User: Which surface of the target does this antibody cover?

Target, a stress-response A/B barrel domain-containing protein from leotiomyceta: MFKFRSEVTAAHKATFVRELKRLKNLECVKSHRLVVGGPSVTDPIERSKGFEFALLSFHENRQELDKYQASKEHHWVTSTYLLPYKEDVIRFDFEVAPEEEHMWNFLPIIGML

Starting antibody Fv: VH: QVQLQESGPGLVKPSETLSLTCTVSGFSLTIWLLHWVRQAPGKGLEWLGVIWGASDTAYNTPFTSRLTISVDTSKNQFSLKLSSVTAADTAVYYCARQEIESLEHWGQGTLVTVSS VL: EIVLTQSPDFQSVTPKEKVTITCRASQSSDYPLHWYQQKPDQSPKLLIKHNSELESGIPSRFSGSGSGTDFTLTINSLEAEDAATYYCQQNTRFTPTFGQGTKLEIK

Backbone model:
Amino acid sequence: MFKFRSEVTAAHKATFVRELKRLKNLECVKSHRLVVGGPSVTDPIERSKGFEFALLSFHENRQELDKYQASKEHHWVTSTYLLPYKEDVIRFDFEVAPEEEHMWNFLPIIGML
Amino acid sequence: QVQLQESGPGLVKPSETLSLTCTVSGFSLTIWLLHWVRQAPGKGLEWLGVIWGASDTAYNTPFTSRLTISVDTSKNQFSLKLSSVTAADTAVYYCARQEIESLEHWGQGTLVTVSS
Amino acid sequence: EIVLTQSPDFQSVTPKEKVTITCRASQSSDYPLHWYQQKPDQSPKLLIKHNSELESGIPSRFSGSGSGTDFTLTINSLEAEDAATYYCQQNTRFTPTFGQGTKLEIK
Repeated sequence: MFKFRSEVTAAHKATFVRELKRLKNLECVKSHRLVVGGPSVTDPIERSKGFEFALLSFHENRQELDKYQASKEHHWVTSTYLLPYKEDVIRFDFEVAPEEEHMWNFLPIIGML
Repeated sequence: QVQLQESGPGLVKPSETLSLTCTVSGFSLTIWLLHWVRQAPGKGLEWLGVIWGASDTAYNTPFTSRLTISVDTSKNQFSLKLSSVTAADTAVYYCARQEIESLEHWGQGTLVTVSS
Repeated sequence: EIVLTQSPDFQSVTPKEKVTITCRASQSSDYPLHWYQQKPDQSPKLLIKHNSELESGIPSRFSGSGSGTDFTLTINSLEAEDAATYYCQQNTRFTPTFGQGTKLEIK
């Protein structure tokens, strides 16, 4: 989750989001499963604590996550558009149990109708 | 205030290693993209390479075998080493800091002459 | 690799006249183009960023336009102090490239 300093422009943030979305093409991202959400729609909005964007990405295992985090493409996006201009960043990585993996499909319809 | 200042020897002998240092102030080295650019006398700007995230680098293709860029955070410096120099490496060398996609802040440049 | 080709390489210009410098990319990219001015014995100075955004402190007689592969720097009413070499630059992730430069002289 990303929170920018108040002087950062909407155009800058839009470019950041575009460049983040391109990271889906890295081999260490499972099945191109990388999405960027924002702005926040949380109600009351104060519960978002000023965070504006969130990235959700999927990786086959911890080794692939480590490759993503260490990749120069990821570092380039964050160094170019994020780190010098951020107010705050929150990162939370967790494992998904194999029996729950089907629940992380982005399709709204499962063929059980 | 953002400042960059190149330093190093003005004369280097052929086949030796050219070593330059850029001393920075007013910003943190590790969160910005930092470049070396050179300009041979009477010629255009030639991009050499960039360092970001303290250790990620990209080099211009002709220089990939000879060029090393590194950071020393304890000294607020990043450096360039160019091995096996020839007279063709005679140039003014600039360090620069990238902001978004442009090079907004430049050092004043230092002339390096490669001569016997 | 994207090659930036500027036109002209050199131009002798009269004060108060409009000057146009072009920069052509060898292929289109999603990244914007920037313009620098370099006076003799000085470091390059950013003039225009993101195709058309005037850098703070740069006179309004300078403007940038273009997209895709064709970009233009315009000096609407040339001043004597604008005698310099002008470079375009594009950053296509990791790899900034410069045009070969356009030298302007006053005459």

Model: It covers a mostly helical surface formed by two stretches, one bearing His12, Glu19 and Arg22, the other running from Lys72 through Trp76 and Tyr81 into a loop at Leu83, Pro84 and Tyr85. All structures and binding effects here come from computed models of the complex, not from measurements.

Antibody residues carry H: for the heavy chain or L: for the light chain, numbered sequentially along each. Target residues have no prefix. Each design is compared with the reference, the best design so far, initially the starting Fv.

User: Does binding survive H:Gly53Pro/L:Arg93Glu intact?

Model: No, it is predicted to weaken greatly. In the reference, H:Gly53 in CDR-H2 grazes Ser79, while L:Arg93 in CDR-L3 forms a salt bridge with Glu19, rests on Trp76 and lies near the positive Arg22. The variant has no reliably modelled pose. Proline may distort its loop, or glutamate may repel Glu19, but their effects cannot be separated.

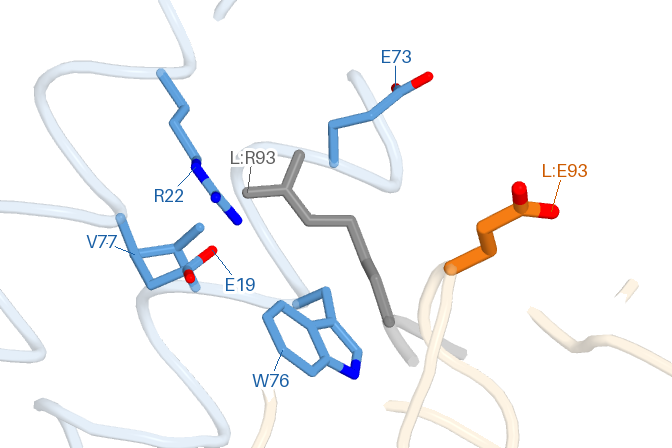
L:Arg93Glu is overlaid on the reference pose, with the old side chain gray, the new one orange and target residues, including Glu19, Arg22 and Trp76, blue. Here and below, any dashes link polar atoms that lie close in one sampled model; only those that persist from model to model count as bonds in the text.

User: After H:Trp52Leu/L:Phe94Gln, does the antibody attach better than before?

Model: No, it is predicted to attach far less well. H:Trp52 in CDR-H2 lies against Lys72, His75, Trp76 and Ser79 and hydrogen-bonds to the Lys72 backbone. L:Phe94 meets Lys72, Glu73 and Trp76. With both rings replaced, the antibody cannot be placed with confidence, suggesting that at least one helps seat it on this helix.

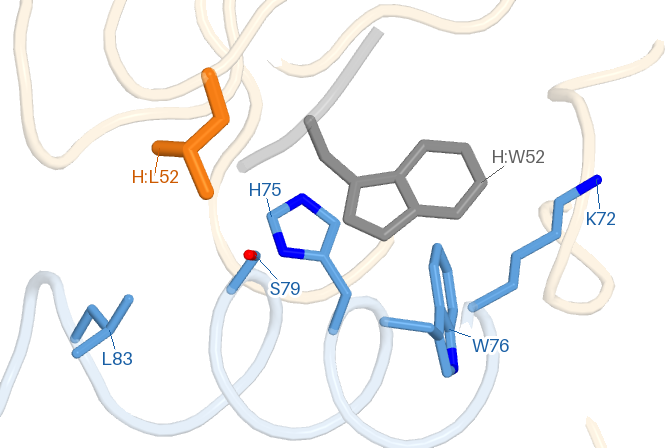
H:Trp52Leu is shown beside target Lys72, His75, Trp76 and Ser79.

User: Claim: H:Ile100Thr makes a better binder than the reference. Agree or disagree?

Model: Disagree; predicted binding is far worse. H:Ile100 in CDR-H3 nestles among His12, Tyr81 and Tyr85, and its backbone hydrogen-bonds to Tyr85. Threonine is similarly branched, but its hydroxyl may be poorly accommodated among these rings. That remains an inference, since no dependable pose emerges.

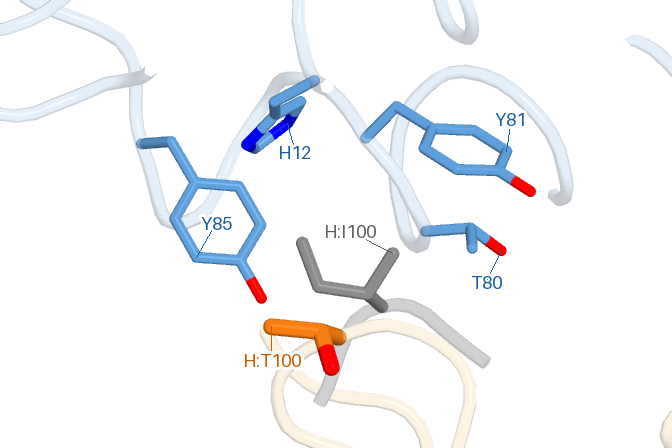
H:Ile100Thr is overlaid on the reference pose among target His12, Tyr81 and Tyr85.

User: Does binding hold up under L:Arg93Trp?

Model: No, it weakens in the prediction. Tryptophan reaches Leu23 and Glu73 and makes a backbone hydrogen bond to Trp76, but arginine's Glu19 salt bridge and packing against Trp76 disappear. The new contacts apparently do not repay those losses and the cost of fitting a bulky ring.

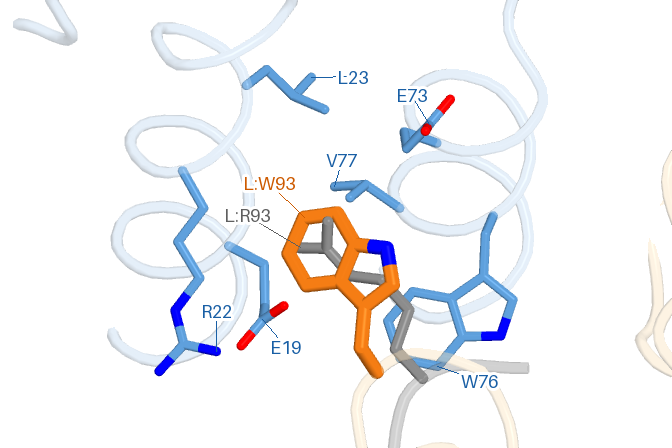
L:Arg93Trp is shown with target Glu19, Arg22, Leu23, Glu73 and Trp76.

User: With H:Ile100Leu/L:Phe94Gly, does the antibody attach better?

Model: No, it is expected to attach less well. Leucine still touches His12, Tyr81 and Tyr85 but lacks the backbone hydrogen bond to Tyr85. Glycine only brushes Trp76, where phenylalanine also covers Lys72 and Glu73. H:Trp52 loses its hold on Lys72 and Trp76 too, so L:Phe94 may support it, though neither mutation is tested alone.

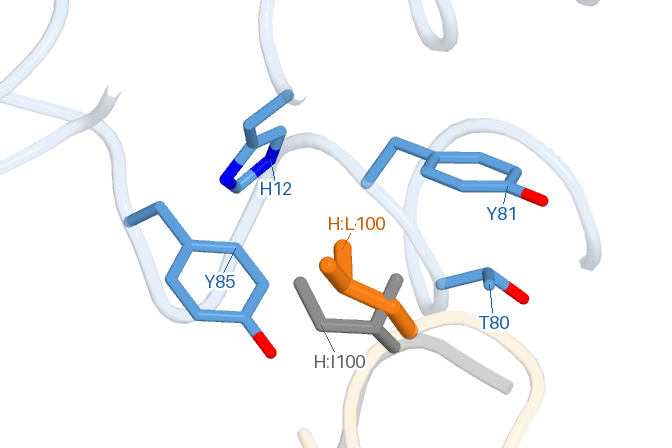
H:Ile100Leu is shown among target His12, Tyr81 and Tyr85.

User: Claim: the L:Arg93Pro variant binds better than the reference. Agree or disagree?

Model: Agree, it is predicted to bind better, and it becomes the reference. Proline keeps the contact with Trp76, although the Glu19 salt bridge goes, as does the hydrogen bond from H:Trp52 to Lys72. Removing a positive charge near Arg22 may help, but tryptophan also does that and fares worse. Proline's compact ring probably fits better or steadies CDR-L3.

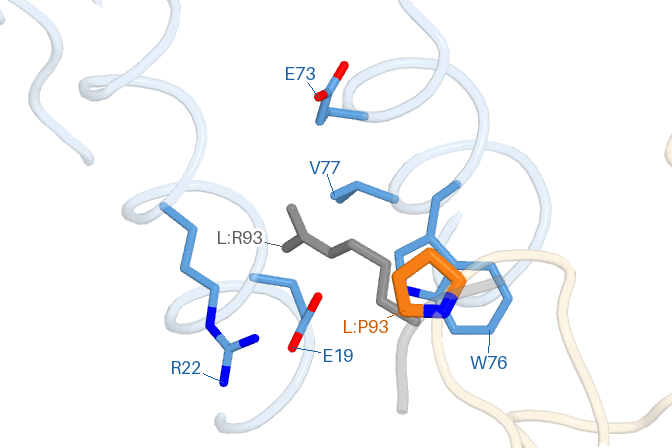
L:Arg93Pro is shown near target Glu19, Arg22 and Trp76.

User: Does binding survive adding L:Tyr31Lys to this reference?

Model: No, modelled binding weakens sharply. L:Tyr31 in CDR-L1 hydrogen-bonds to Glu19 and Arg22 and leans on Glu19 and Trp76. Lysine forms a salt bridge with Glu19 but brings its charge close to Arg22. Packing is also lost between H:Trp52 and Ser79, L:Pro93 and Trp76, and L:Phe94 and Lys72. A neutral ring with a hydroxyl seems better suited to these adjacent opposite charges.

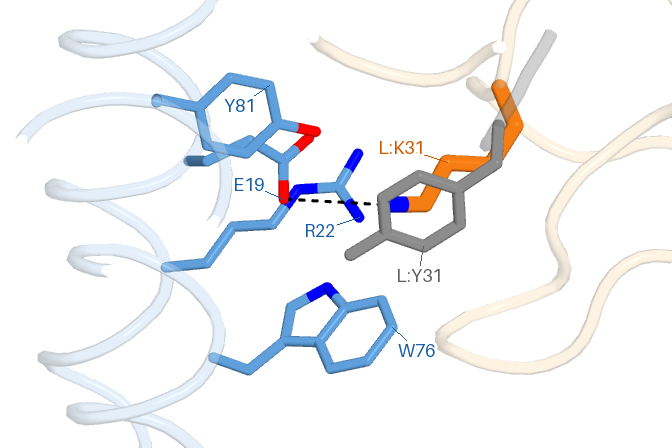
L:Tyr31Lys is shown with target Glu19, Arg22, Trp76 and Tyr81.

User: Does the antibody attach better after H:Gln98Ala?

Model: No, it is predicted to attach much less well. H:Gln98 in CDR-H3 only skims Trp76 and Thr80, yet the alanine variant has no trustworthy pose. Such light contacts do not explain the loss; glutamine may help shape the loop.

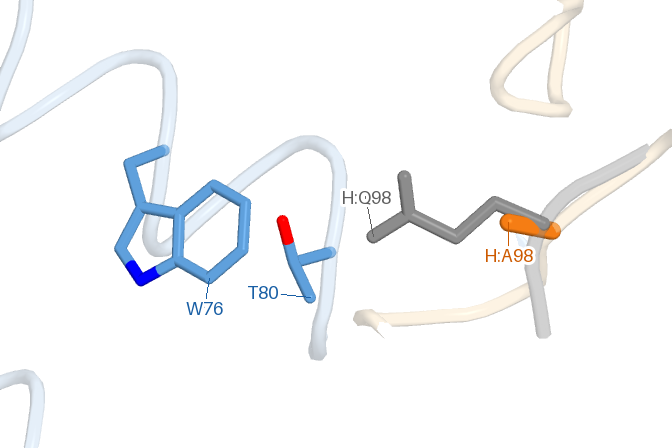
H:Gln98Ala is overlaid on the reference pose beside target Trp76 and Thr80.

User: Claim: H:Leu33Asn/H:Asp56Asn improves on the reference. Agree or disagree?

Model: Agree, computed binding is better, and both mutations join L:Pro93 in the reference. Beforehand, H:Leu33 in CDR-H1 rests on Ser79, and H:Asp56 in CDR-H2 hardly reaches His75. Now H:Asn33 fits against Trp76 and Ser79 and hydrogen-bonds to Ser79 and Thr80, while H:Asn56 touches Lys72 and hydrogen-bonds to His75. H:Val50 and H:Gln98 close onto Trp76, and H:Trp52 regains its bond to Lys72 while leaving Ser79.

Amides both donate and accept hydrogen bonds, which plausibly suits this polar side of the helix. The gain belongs to the pair, since neither mutation is isolated.

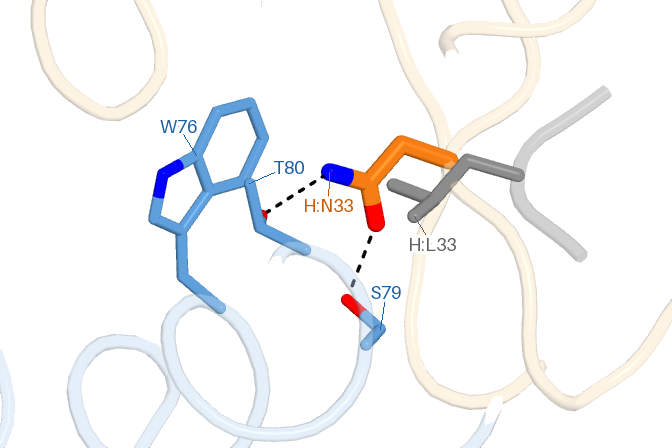
H:Leu33Asn is shown with target Trp76, Ser79 and Thr80.

User: Does binding come through H:Gln98Met/L:Asp30Glu intact?

Model: No, it is predicted to weaken. Methionine retains glutamine's contact with Trp76. In CDR-L1, glutamate keeps the salt bridge with Arg22 but loses aspartate's packing there and its backbone hydrogen bond to Arg18. L:Pro93 also slips off Trp76. The longer acid may fit less neatly despite its identical charge, although losing the glutamine amide could matter as well.

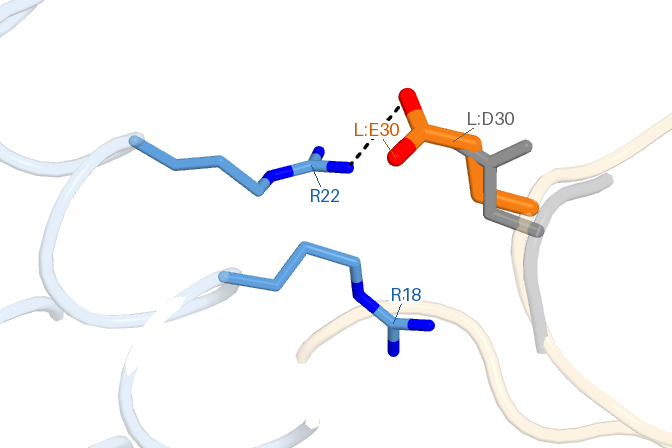
L:Asp30Glu is shown beside target Arg18 and Arg22.

User: After H:Trp52Tyr, does the antibody attach more firmly?

Model: No, far less firmly, according to the prediction. Tyrosine still meets Lys72, His75 and Trp76 but lacks the hydrogen bond to the Lys72 backbone. H:Asn33 and H:Val50 lose Trp76, and H:Trp32 loses Tyr85. New contacts from H:Asn56 to Ala70 and His75, and from L:Asn91 to Trp76, do not compensate. Tryptophan's shape and ring NH seem to matter beyond its being aromatic.

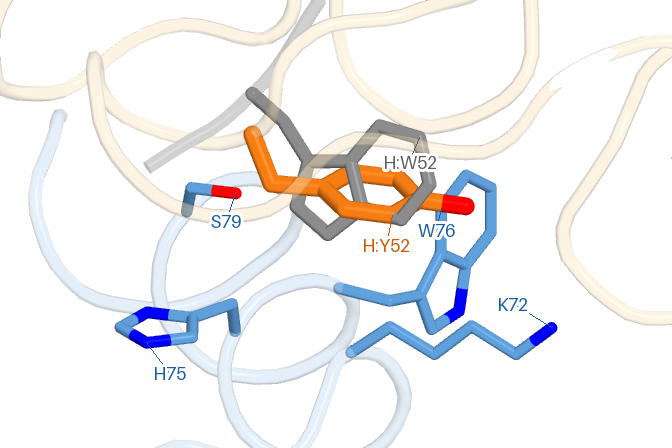
H:Trp52Tyr is shown against target Lys72, His75 and Trp76.

User: Claim: the H:Ile100Gly variant is the better binder. Agree or disagree?

Model: Disagree; it is modelled to bind worse. The backbone hydrogen bond to Tyr85 persists, but packing against His12, Tyr81 and Tyr85 vanishes. H:Trp32 also parts from Tyr85, and H:Asn33 no longer presses on Ser79. Nonpolar bulk appears useful here. Threonine's larger drop, albeit against an earlier reference, hints that a polar group costs more than a gap.

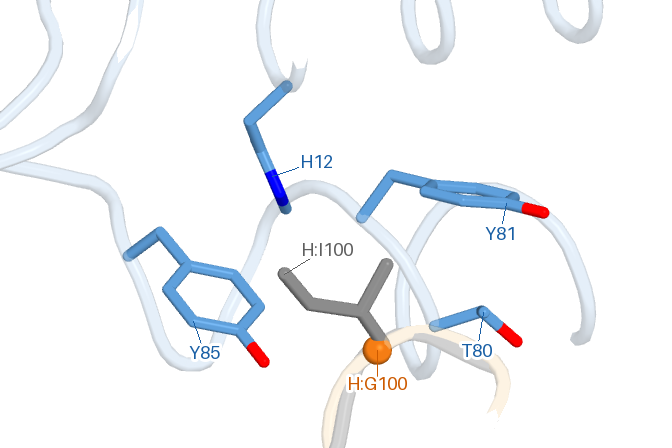
H:Ile100Gly is shown among target His12, Tyr81 and Tyr85.

User: Does binding withstand H:Trp52Val/H:Gln98Tyr?

Model: No, predicted binding falls steeply. Both original residues touch Trp76, and H:Trp52 also holds Lys72 and His75. Valine may leave a hollow while tyrosine crowds its surroundings, but the pose is too uncertain to tell, and either mutation could be responsible.

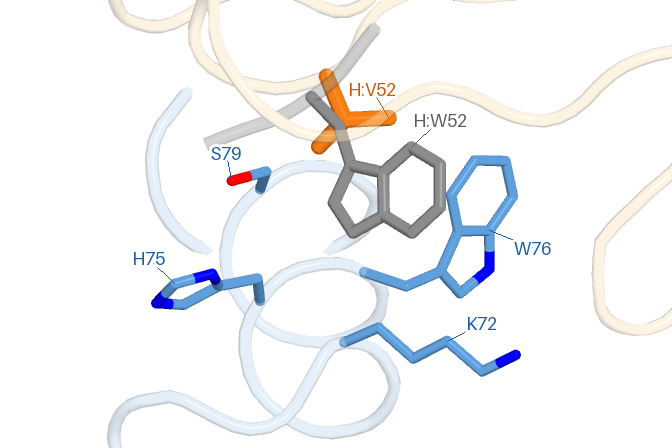
H:Trp52Val is shown with target Lys72, His75 and Trp76.

User: Does H:Trp52Ile make the antibody attach better?

Model: No, it is expected to attach less well. Isoleucine keeps contact with Lys72, His75 and Trp76, but its side chain cannot hydrogen-bond to the Lys72 backbone. H:Asn33 loses its bond to Ser79 and H:Val50 leaves Trp76, while H:Ser55 and H:Asn56 gain contacts with His75, and L:Asn91 with Trp76. This again suggests that tryptophan's fit and hydrogen bond work together. The contacts do not clearly explain why isoleucine costs less than tyrosine.

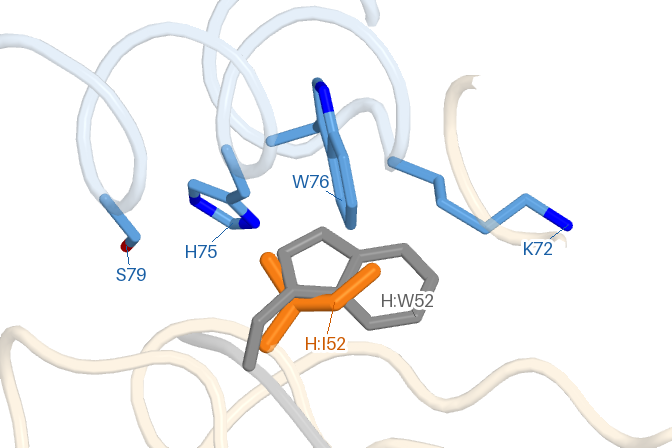
H:Trp52Ile is shown beside target Lys72, His75, Trp76 and Ser79.

User: Claim: H:Ile31Val gives better binding than the reference. Agree or disagree?

Model: Disagree; predicted binding is about equal, and the reference keeps isoleucine. Both side chains touch Leu83 from CDR-H1, so isoleucine's extra carbon appears to add little.

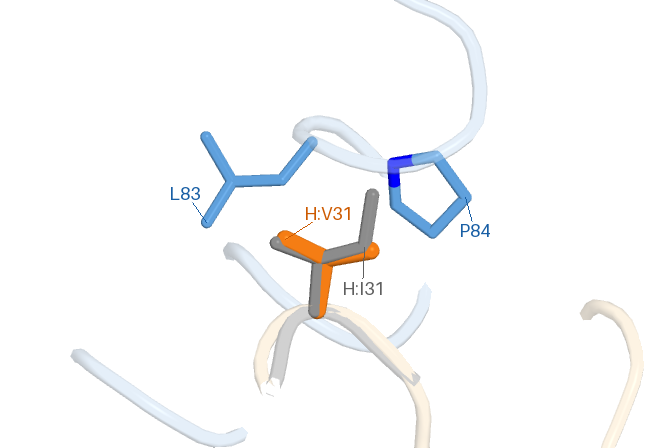
H:Ile31Val is shown near target Leu83 and Pro84.

User: Does binding survive L:Thr92Gly intact?

Model: Yes, it is predicted to stay about the same, and the mutation is not carried forward. Either residue at this CDR-L3 position only grazes Trp76. L:Pro93 loses its packing against Trp76 without evident cost, suggesting that proline's benefit does not depend on that contact.

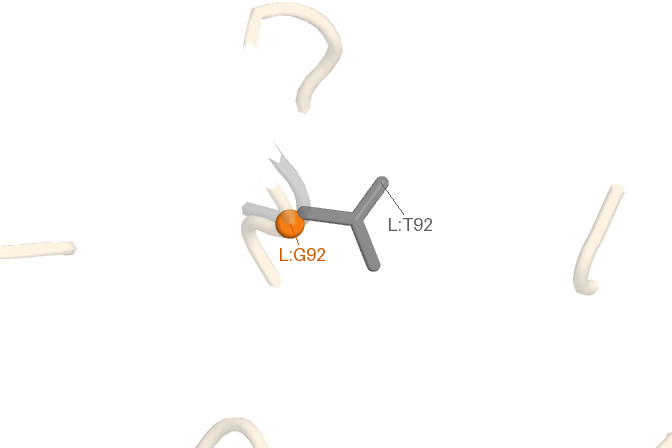
L:Thr92Gly is shown with no target residue close enough to draw.

User: Which design is best overall?

Model: The one carrying H:Leu33Asn/H:Asp56Asn/L:Arg93Pro. It is predicted to bind far better than the starting Fv, and its interface is modelled with confidence.

Its sequence: VH: QVQLQESGPGLVKPSETLSLTCTVSGFSLTIWNLHWVRQAPGKGLEWLGVIWGASNTAYNTPFTSRLTISVDTSKNQFSLKLSSVTAADTAVYYCARQEIESLEHWGQGTLVTVSS VL: EIVLTQSPDFQSVTPKEKVTITCRASQSSDYPLHWYQQKPDQSPKLLIKHNSELESGIPSRFSGSGSGTDFTLTINSLEAEDAATYYCQQNTPFTPTFGQGTKLEIK

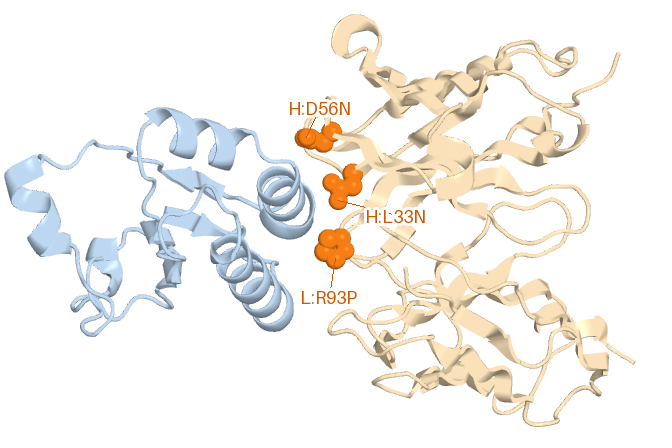
The whole complex is shown with the target pale blue, the antibody pale orange and the side chains that differ from the start as orange spheres.

User: What does this target want from a binder?

Model: The predictions favor enclosing Trp76 while satisfying the polar groups around it. H:Asn33, H:Val50, H:Trp52, H:Gln98, L:Pro93 and L:Phe94 form that enclosure. Tryptophan is preferred at H:52, glutamine at H:98 and compact proline at L:93. Asparagines at H:33 and H:56, favored as a pair, supply hydrogen bonds to Ser79, Thr80 and His75.

On one flank, the models favor nonpolar H:Ile100 among His12, Tyr81 and Tyr85. Nearby, H:Trp32 covers Pro84 and Tyr85 and H:Glu101 bonds to Tyr81, though neither is varied. On the other flank, neutral L:Tyr31 spans Glu19 and Arg22, and L:Asp30 pairs with Arg22. Valine at H:31 and glycine at L:92 are tolerated.

The predictions argue against lysine at L:31, tryptophan at L:93, alanine at H:98, threonine or glycine at H:100, and even tyrosine in place of H:Trp52. Replacing L:Phe94 or lengthening L:Asp30 also looks unfavorable, though that evidence comes only from paired mutations.